Side-chain replacements in a minibinder for a Roadblock/LAMTOR2 protein

The target is a Roadblock/LAMTOR2 domain-containing protein from Candidatus Marsarchaeota group 2.

Target sequence: MSDLLKDIRGSLKSVLDQHLKAVILIDRYGTQLASVSSINLQRETLSKVSAVLYGSAERLGETLSRGSPRCIIIEYNDMVLCIVKTMSGKYVVVGVSDGYTQDIRSKLEGLSVKL

Starting binder: SPIVDSVMSSIASIKDDAFARFIFRETVLNMIFYGDPGYARELALKFRKKIKSKKAEKLYREMMKKIEKKEAQ

Predicted starting complex, target first:
Amino acid sequence: MSDLLKDIRGSLKSVLDQHLKAVILIDRYGTQLASVSSINLQRETLSKVSAVLYGSAERLGETLSRGSPRCIIIEYNDMVLCIVKTMSGKYVVVGVSDGYTQDIRSKLEGLSVKL
Amino acid sequence: SPIVDSVMSSIASIKDDAFARFIFRETVLNMIFYGDPGYARELALKFRKKIKSKKAEKLYREMMKKIEKKEAQ
């Protein structure tokens, strides 16, 4: 692993903005590797559930012969979750916004190509 | 394994028993899918030791059958 791990928290923090309130990097099983948040979240629970959701979506993709999902978006009334796999395939990035924005997916995808 | 210990700790902290069983089941299935049946076995054994109910025991036995099938491949 390169010295890029030193910069992980900084990279996560750089994508936070007025709407994107939290970004969490996890492994396939929901172990939190790094996180930044400007809001109060149950990060451990969110991490484990997000890993469960992403793995289930991958199993579904295999059943459908479509491969890994490009992203998962879950829209609540006043919160949006976006879940993407990193380029290496080893990690998952979870983003939390206060509302849907086109930028949330592209920001998380920008992080994902570095990991 | 630290990975399994982290998952088991999360399961044990879930207050809703049905939700805890759901997270256990889906994590085991993910571990099997990703080619980690050893992690799945370790998690299942820890789950059985910690979570004692008829529904949890039934789920443990169901998951162990799937784990054993994967290990035989």

All structures and binding effects here come from computation, not measurement.

What do I3→V in the binder's first helix and I23→T and L29→W in its second do to the starting design, our first reference? Together they make it rank worse. V3 still rests against target Y29 and W29 against target R59, but T23 only grazes target V52, which I23 covered. Losing that nonpolar contact may be the cost, though the round does not isolate it.

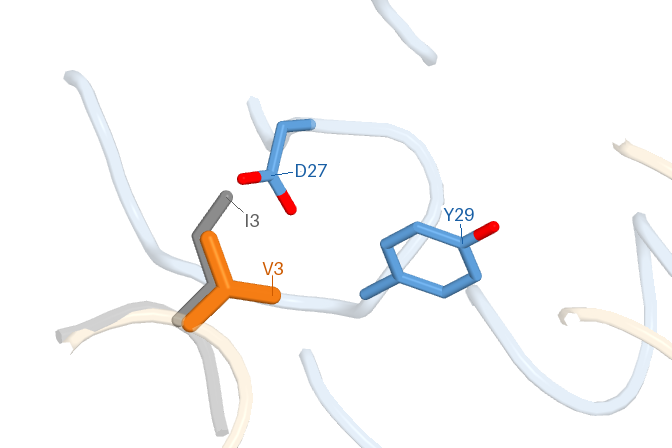
I3→V near target D27 and Y29, with the old side chain gray, the new one orange and target residues blue. Here and below, any dashes link polar atoms that lie close in one sampled model; only those that persist from model to model count as bonds in the text.

How does Y34→N, at the end of the binder's second helix, compare? Predicted affinity is lower. Tyrosine lies against target R28, Y29 and E58 and hydrogen-bonds to E58. Asparagine keeps R28 and bonds to Y29, but seems too short to reach E58. Binder Y39 also leaves target Y29, while binder S6 gains a bond to target T31.

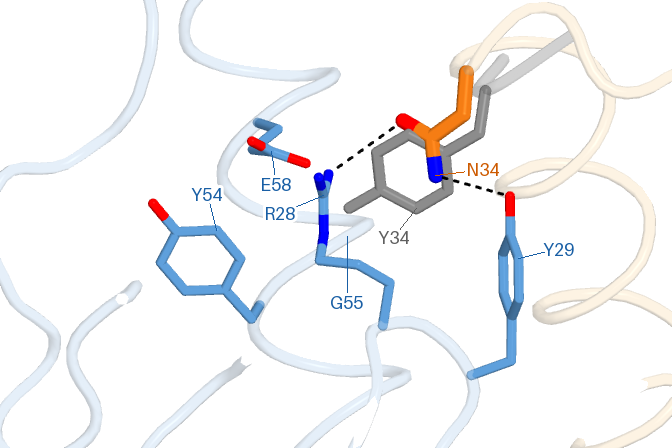
Y34→N with target R28, Y29 and E58.

What follows from T27→Y, midway along the same helix? The design ranks better and becomes the reference. Threonine hardly reaches target V52, whereas tyrosine lies against target Y29, K48 and V52 and hydrogen-bonds to the backbone of Y29 and K48. The ring probably fills empty space while its hydroxyl anchors it. Binder N30 also gains a bond to the backbone of target V52.

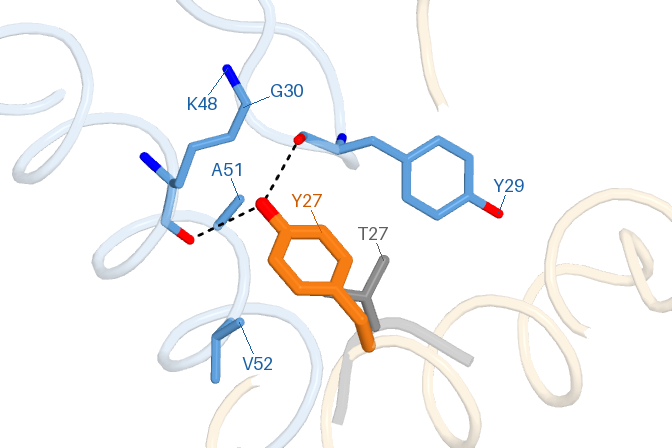
T27→Y with target Y29, K48 and V52.

With Y27 in place, what comes of V7→I in the first helix and P37→L and Y39→L in the third? By the model, this design is more likely to bind, so all three carry forward. I7 only brushes target Y29 and K48, position 37 still has no lasting contact, and L39 takes over the contact with target Y29. Binder N30 adds a bond to the backbone of target S56, but the replaced residues' own contacts do not explain the gain.

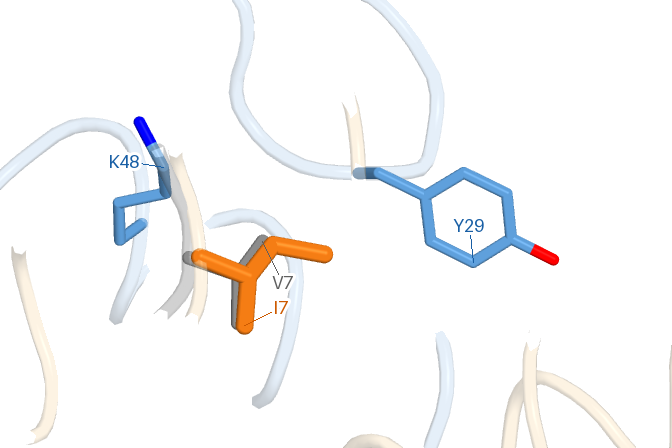
V7→I with target Y29 and K48.

How does the binder fare with Y27→H? It is inferior by the score. Histidine keeps the contact with target V52 but loses the one with Y29, along with the bonds to the backbone of Y29 and K48. This suggests that the site rewards tyrosine's reach and hydroxyl, which threonine also lacks.

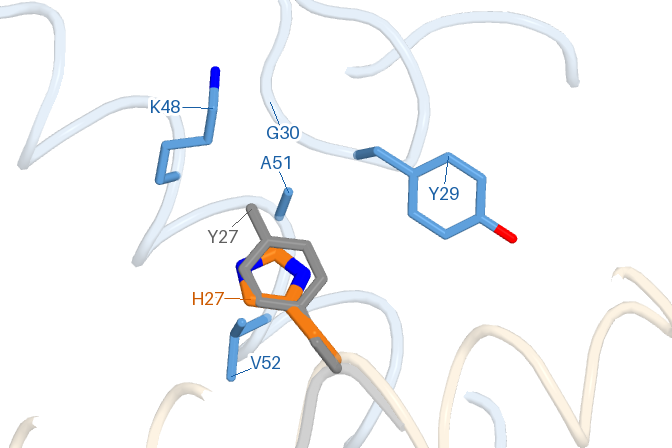
Y27→H with target Y29, K48 and V52.

What about L29→Q, N30→L and Y34→R, all in the second helix? Predicted affinity is much lower. Q29 scarcely meets target R59. L30 cannot make asparagine's side-chain hydrogen bonds, and the links to target V52, S56 and R59 disappear. R34 forms a salt bridge with target E58 but brings its positive charge close to target R28. Any of these changes could contribute.

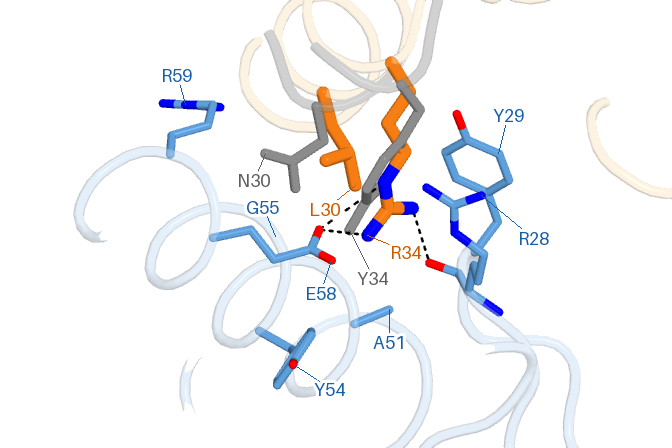
N30→L and Y34→R with target R28, Y29, G55, E58 and R59.

Suppose the binder takes S10→H in the first helix and F19→Y and N30→Y in the second: where does it rank? It ranks far worse. In the reference, S10 skims target K48, F19 meets target V49, and N30 sits against target G55 amid hydrogen bonds. The variant cannot be placed reliably on the target, so its contacts offer no explanation.

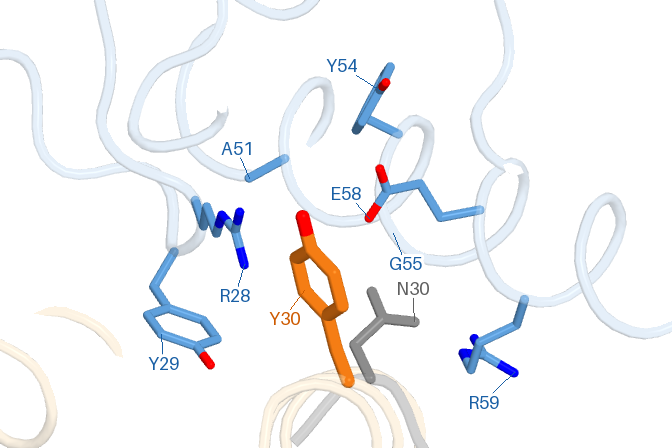
N30→Y with target G55, E58 and R59.

What is the effect of F19→M, I23→V and L29→I along the second helix? The model finds this binder much less likely to bind. I29 still meets target R59, but M19 and V23 lose their hold on target V49 and V52, and binder N30 loses its bonds to the target backbone. Slimmer side chains may leave this nonpolar patch uncovered, though their separate effects are unknown.

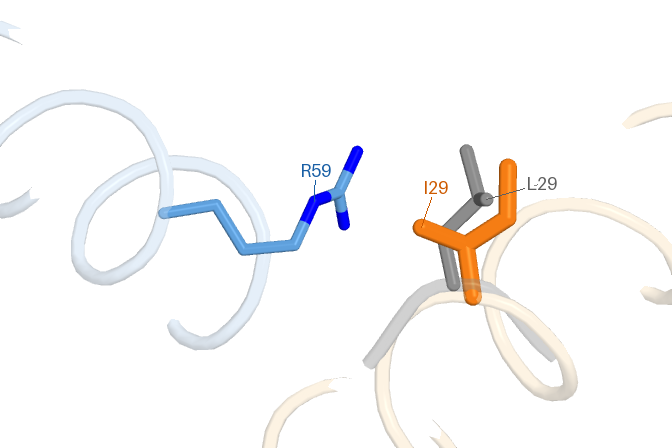
L29→I with target R59.

How does S9→N in the first helix compare with the reference? It ranks about the same and is not adopted. Neither serine nor asparagine makes lasting contact with the target, which likely explains the indifference.

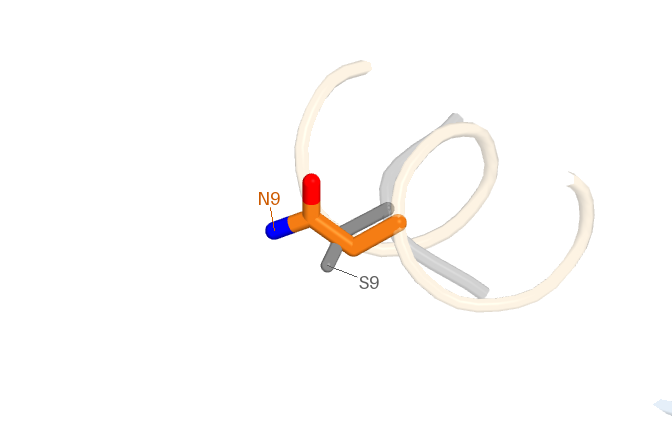
S9→N, with no target residue close enough to draw.

And I23→L in the second helix? Predicted affinity is essentially unchanged, so I23 stays. Leucine covers target V52 as isoleucine does. Similar nonpolar bulk appears to suffice, whereas the smaller threonine and valine both lost contact in their combined rounds.

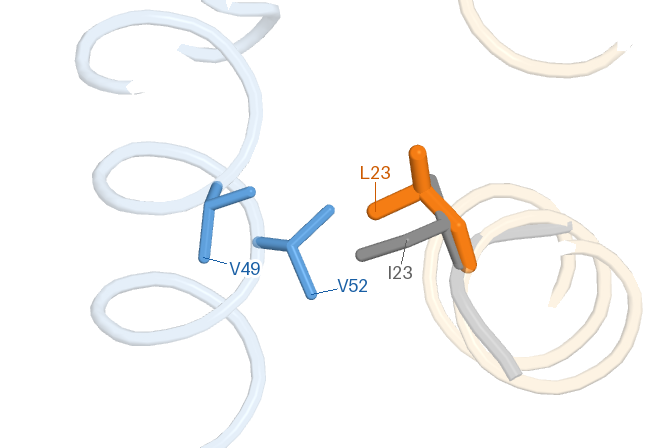
I23→L with target V49 and V52.

What happens with Y34→L? The design is far inferior by the score. Leucine still lies against target R28 and Y29 but has no hydroxyl to bond to E58, and binder N30 loses its bond to the backbone of target S56. As with asparagine, the missing link to E58 is a plausible cause.

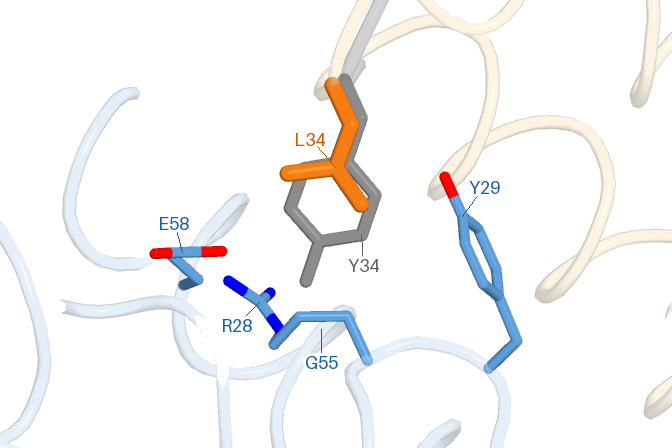
Y34→L with target R28, Y29 and E58.

Where does S10→F leave the binder? Predicted affinity is higher, and this becomes the reference. Serine only skims target K48, while phenylalanine settles against T45, K48 and V49. Their methyl groups and the lysine's hydrocarbon stem offer a nonpolar surface that the ring probably buries.

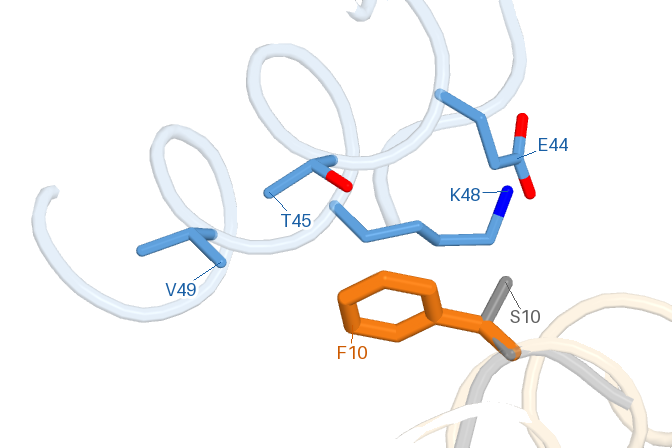
S10→F with target T45, K48 and V49.

What do E26→I, M31→A and F33→M in the second helix bring? The design ranks far worse. I26 keeps target V52 but gives up glutamate's hydrogen bond to S56 and salt bridge with R59. A31 still touches target Y29, and M33 keeps target E58, R59 and E62 while adding G55. Binder N30 loses its bonds to the target backbone. The lost polar links are a likely cause, though not an isolated one.

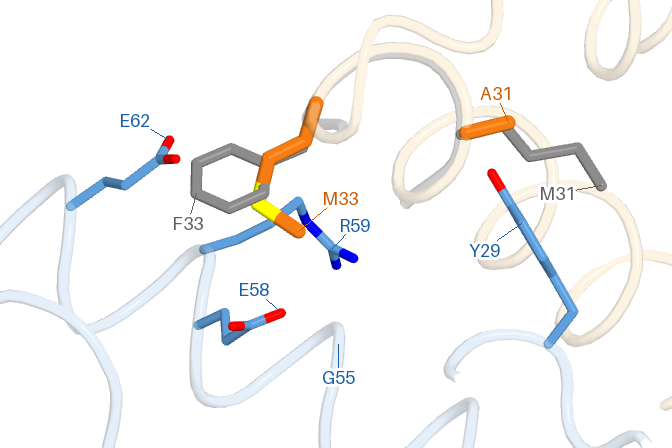
F33→M and M31→A with target Y29, G55, E58, R59 and E62.

How does N30→Q fare alone? By the model, it is less likely to bind. Glutamine stays against target G55 and hydrogen-bonds to E58 and R59, but the bonds to the backbone of V52 and S56 vanish, and binder L39 leaves target Y29. The same amide on a longer stem apparently misses the backbone that asparagine reaches.

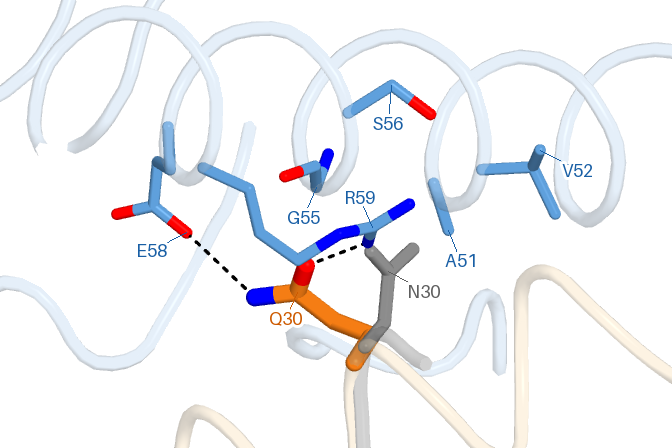
N30→Q with target V52, G55, S56, E58 and R59.

What results from combining F10→S, E26→Q and Y34→R? Predicted affinity is far lower. S10 gives up the ring's contacts and only brushes target E44 and K48. Neutral Q26 hydrogen-bonds to target R59 but loses the salt bridge and the bond to S56. R34 again pairs with target E58 while sitting near the like-charged R28. Binder N30's backbone links go too, so the blame cannot be assigned to one replacement.

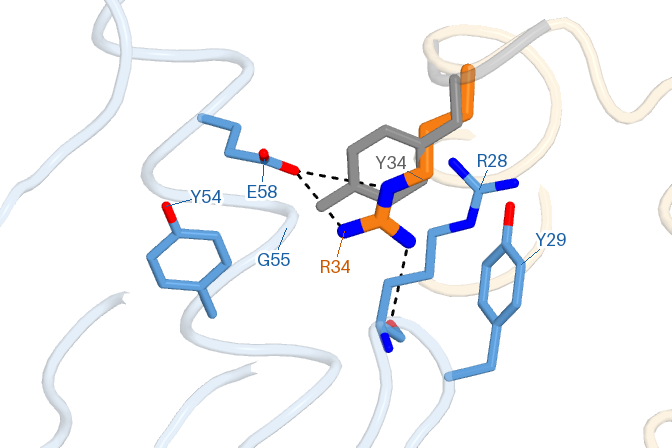
Y34→R with target R28, Y29 and E58.

How do E26→Q, L29→Y and M31→Q compare with the reference? The combination is inferior by the score. Y29 on the binder keeps the contact with target R59, and Q31 the one with target Y29. Q26 again trades the salt bridge for a hydrogen bond and releases target S56, while binder N30 loses its bonds to the target backbone. This fits a need for glutamate at 26, although that position is never changed alone.

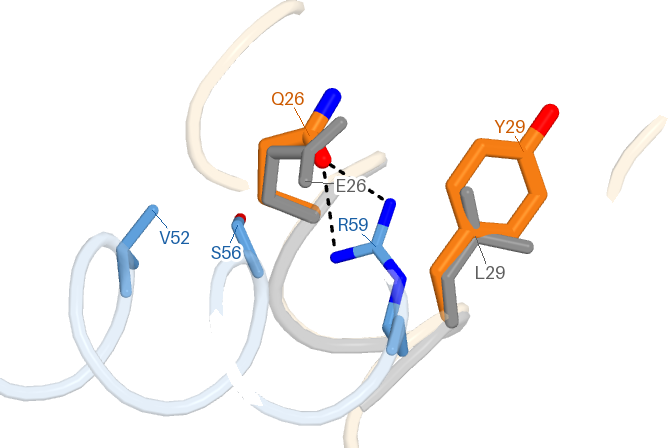
E26→Q and L29→Y with target V52, S56 and R59.

The best design carries V7→I, S10→F, T27→Y, P37→L and Y39→L. It ranks far better than the start, and its interface is predicted with confidence.

Final binder: SPIVDSIMSFIASIKDDAFARFIFREYVLNMIFYGDLGLARELALKFRKKIKSKKAEKLYREMMKKIEKKEAQ

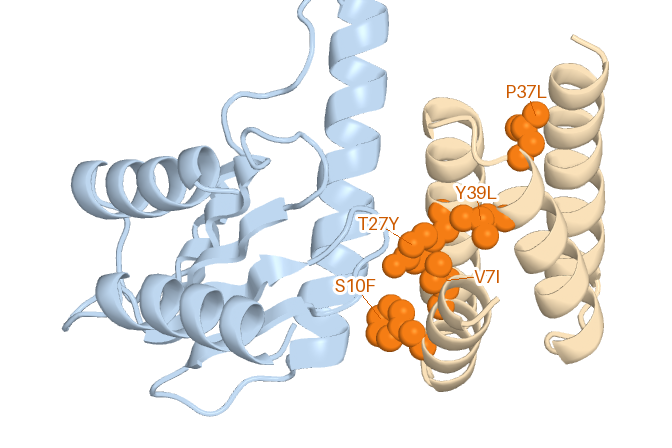
The final complex, with the target pale blue, the binder pale orange and the side chains that differ from the start as orange spheres.

The predictions favor a binder whose second helix pairs nonpolar cover with well-placed hydrogen bonds. The clearest preferences are tyrosine at 27 for the backbone of target Y29 and K48, asparagine at 30 for the backbone of target V52 and S56, and tyrosine at 34 for target E58. On the first helix, phenylalanine at 10 covers target T45, K48 and V49. Isoleucine or leucine at 23 suits target V52. With less direct evidence, the predictions also favor glutamate at 26 facing target S56 and R59, and nonpolar side chains at 3, 31 and 39 around target Y29 and at 29 and 33 along target R59.

They disfavor shorter side chains at 27 and 34 and a longer amide at 30. Judging only from combined replacements, it also seems best to avoid shrinking 23, removing the charge at 26, or placing arginine at 34 beside target R28.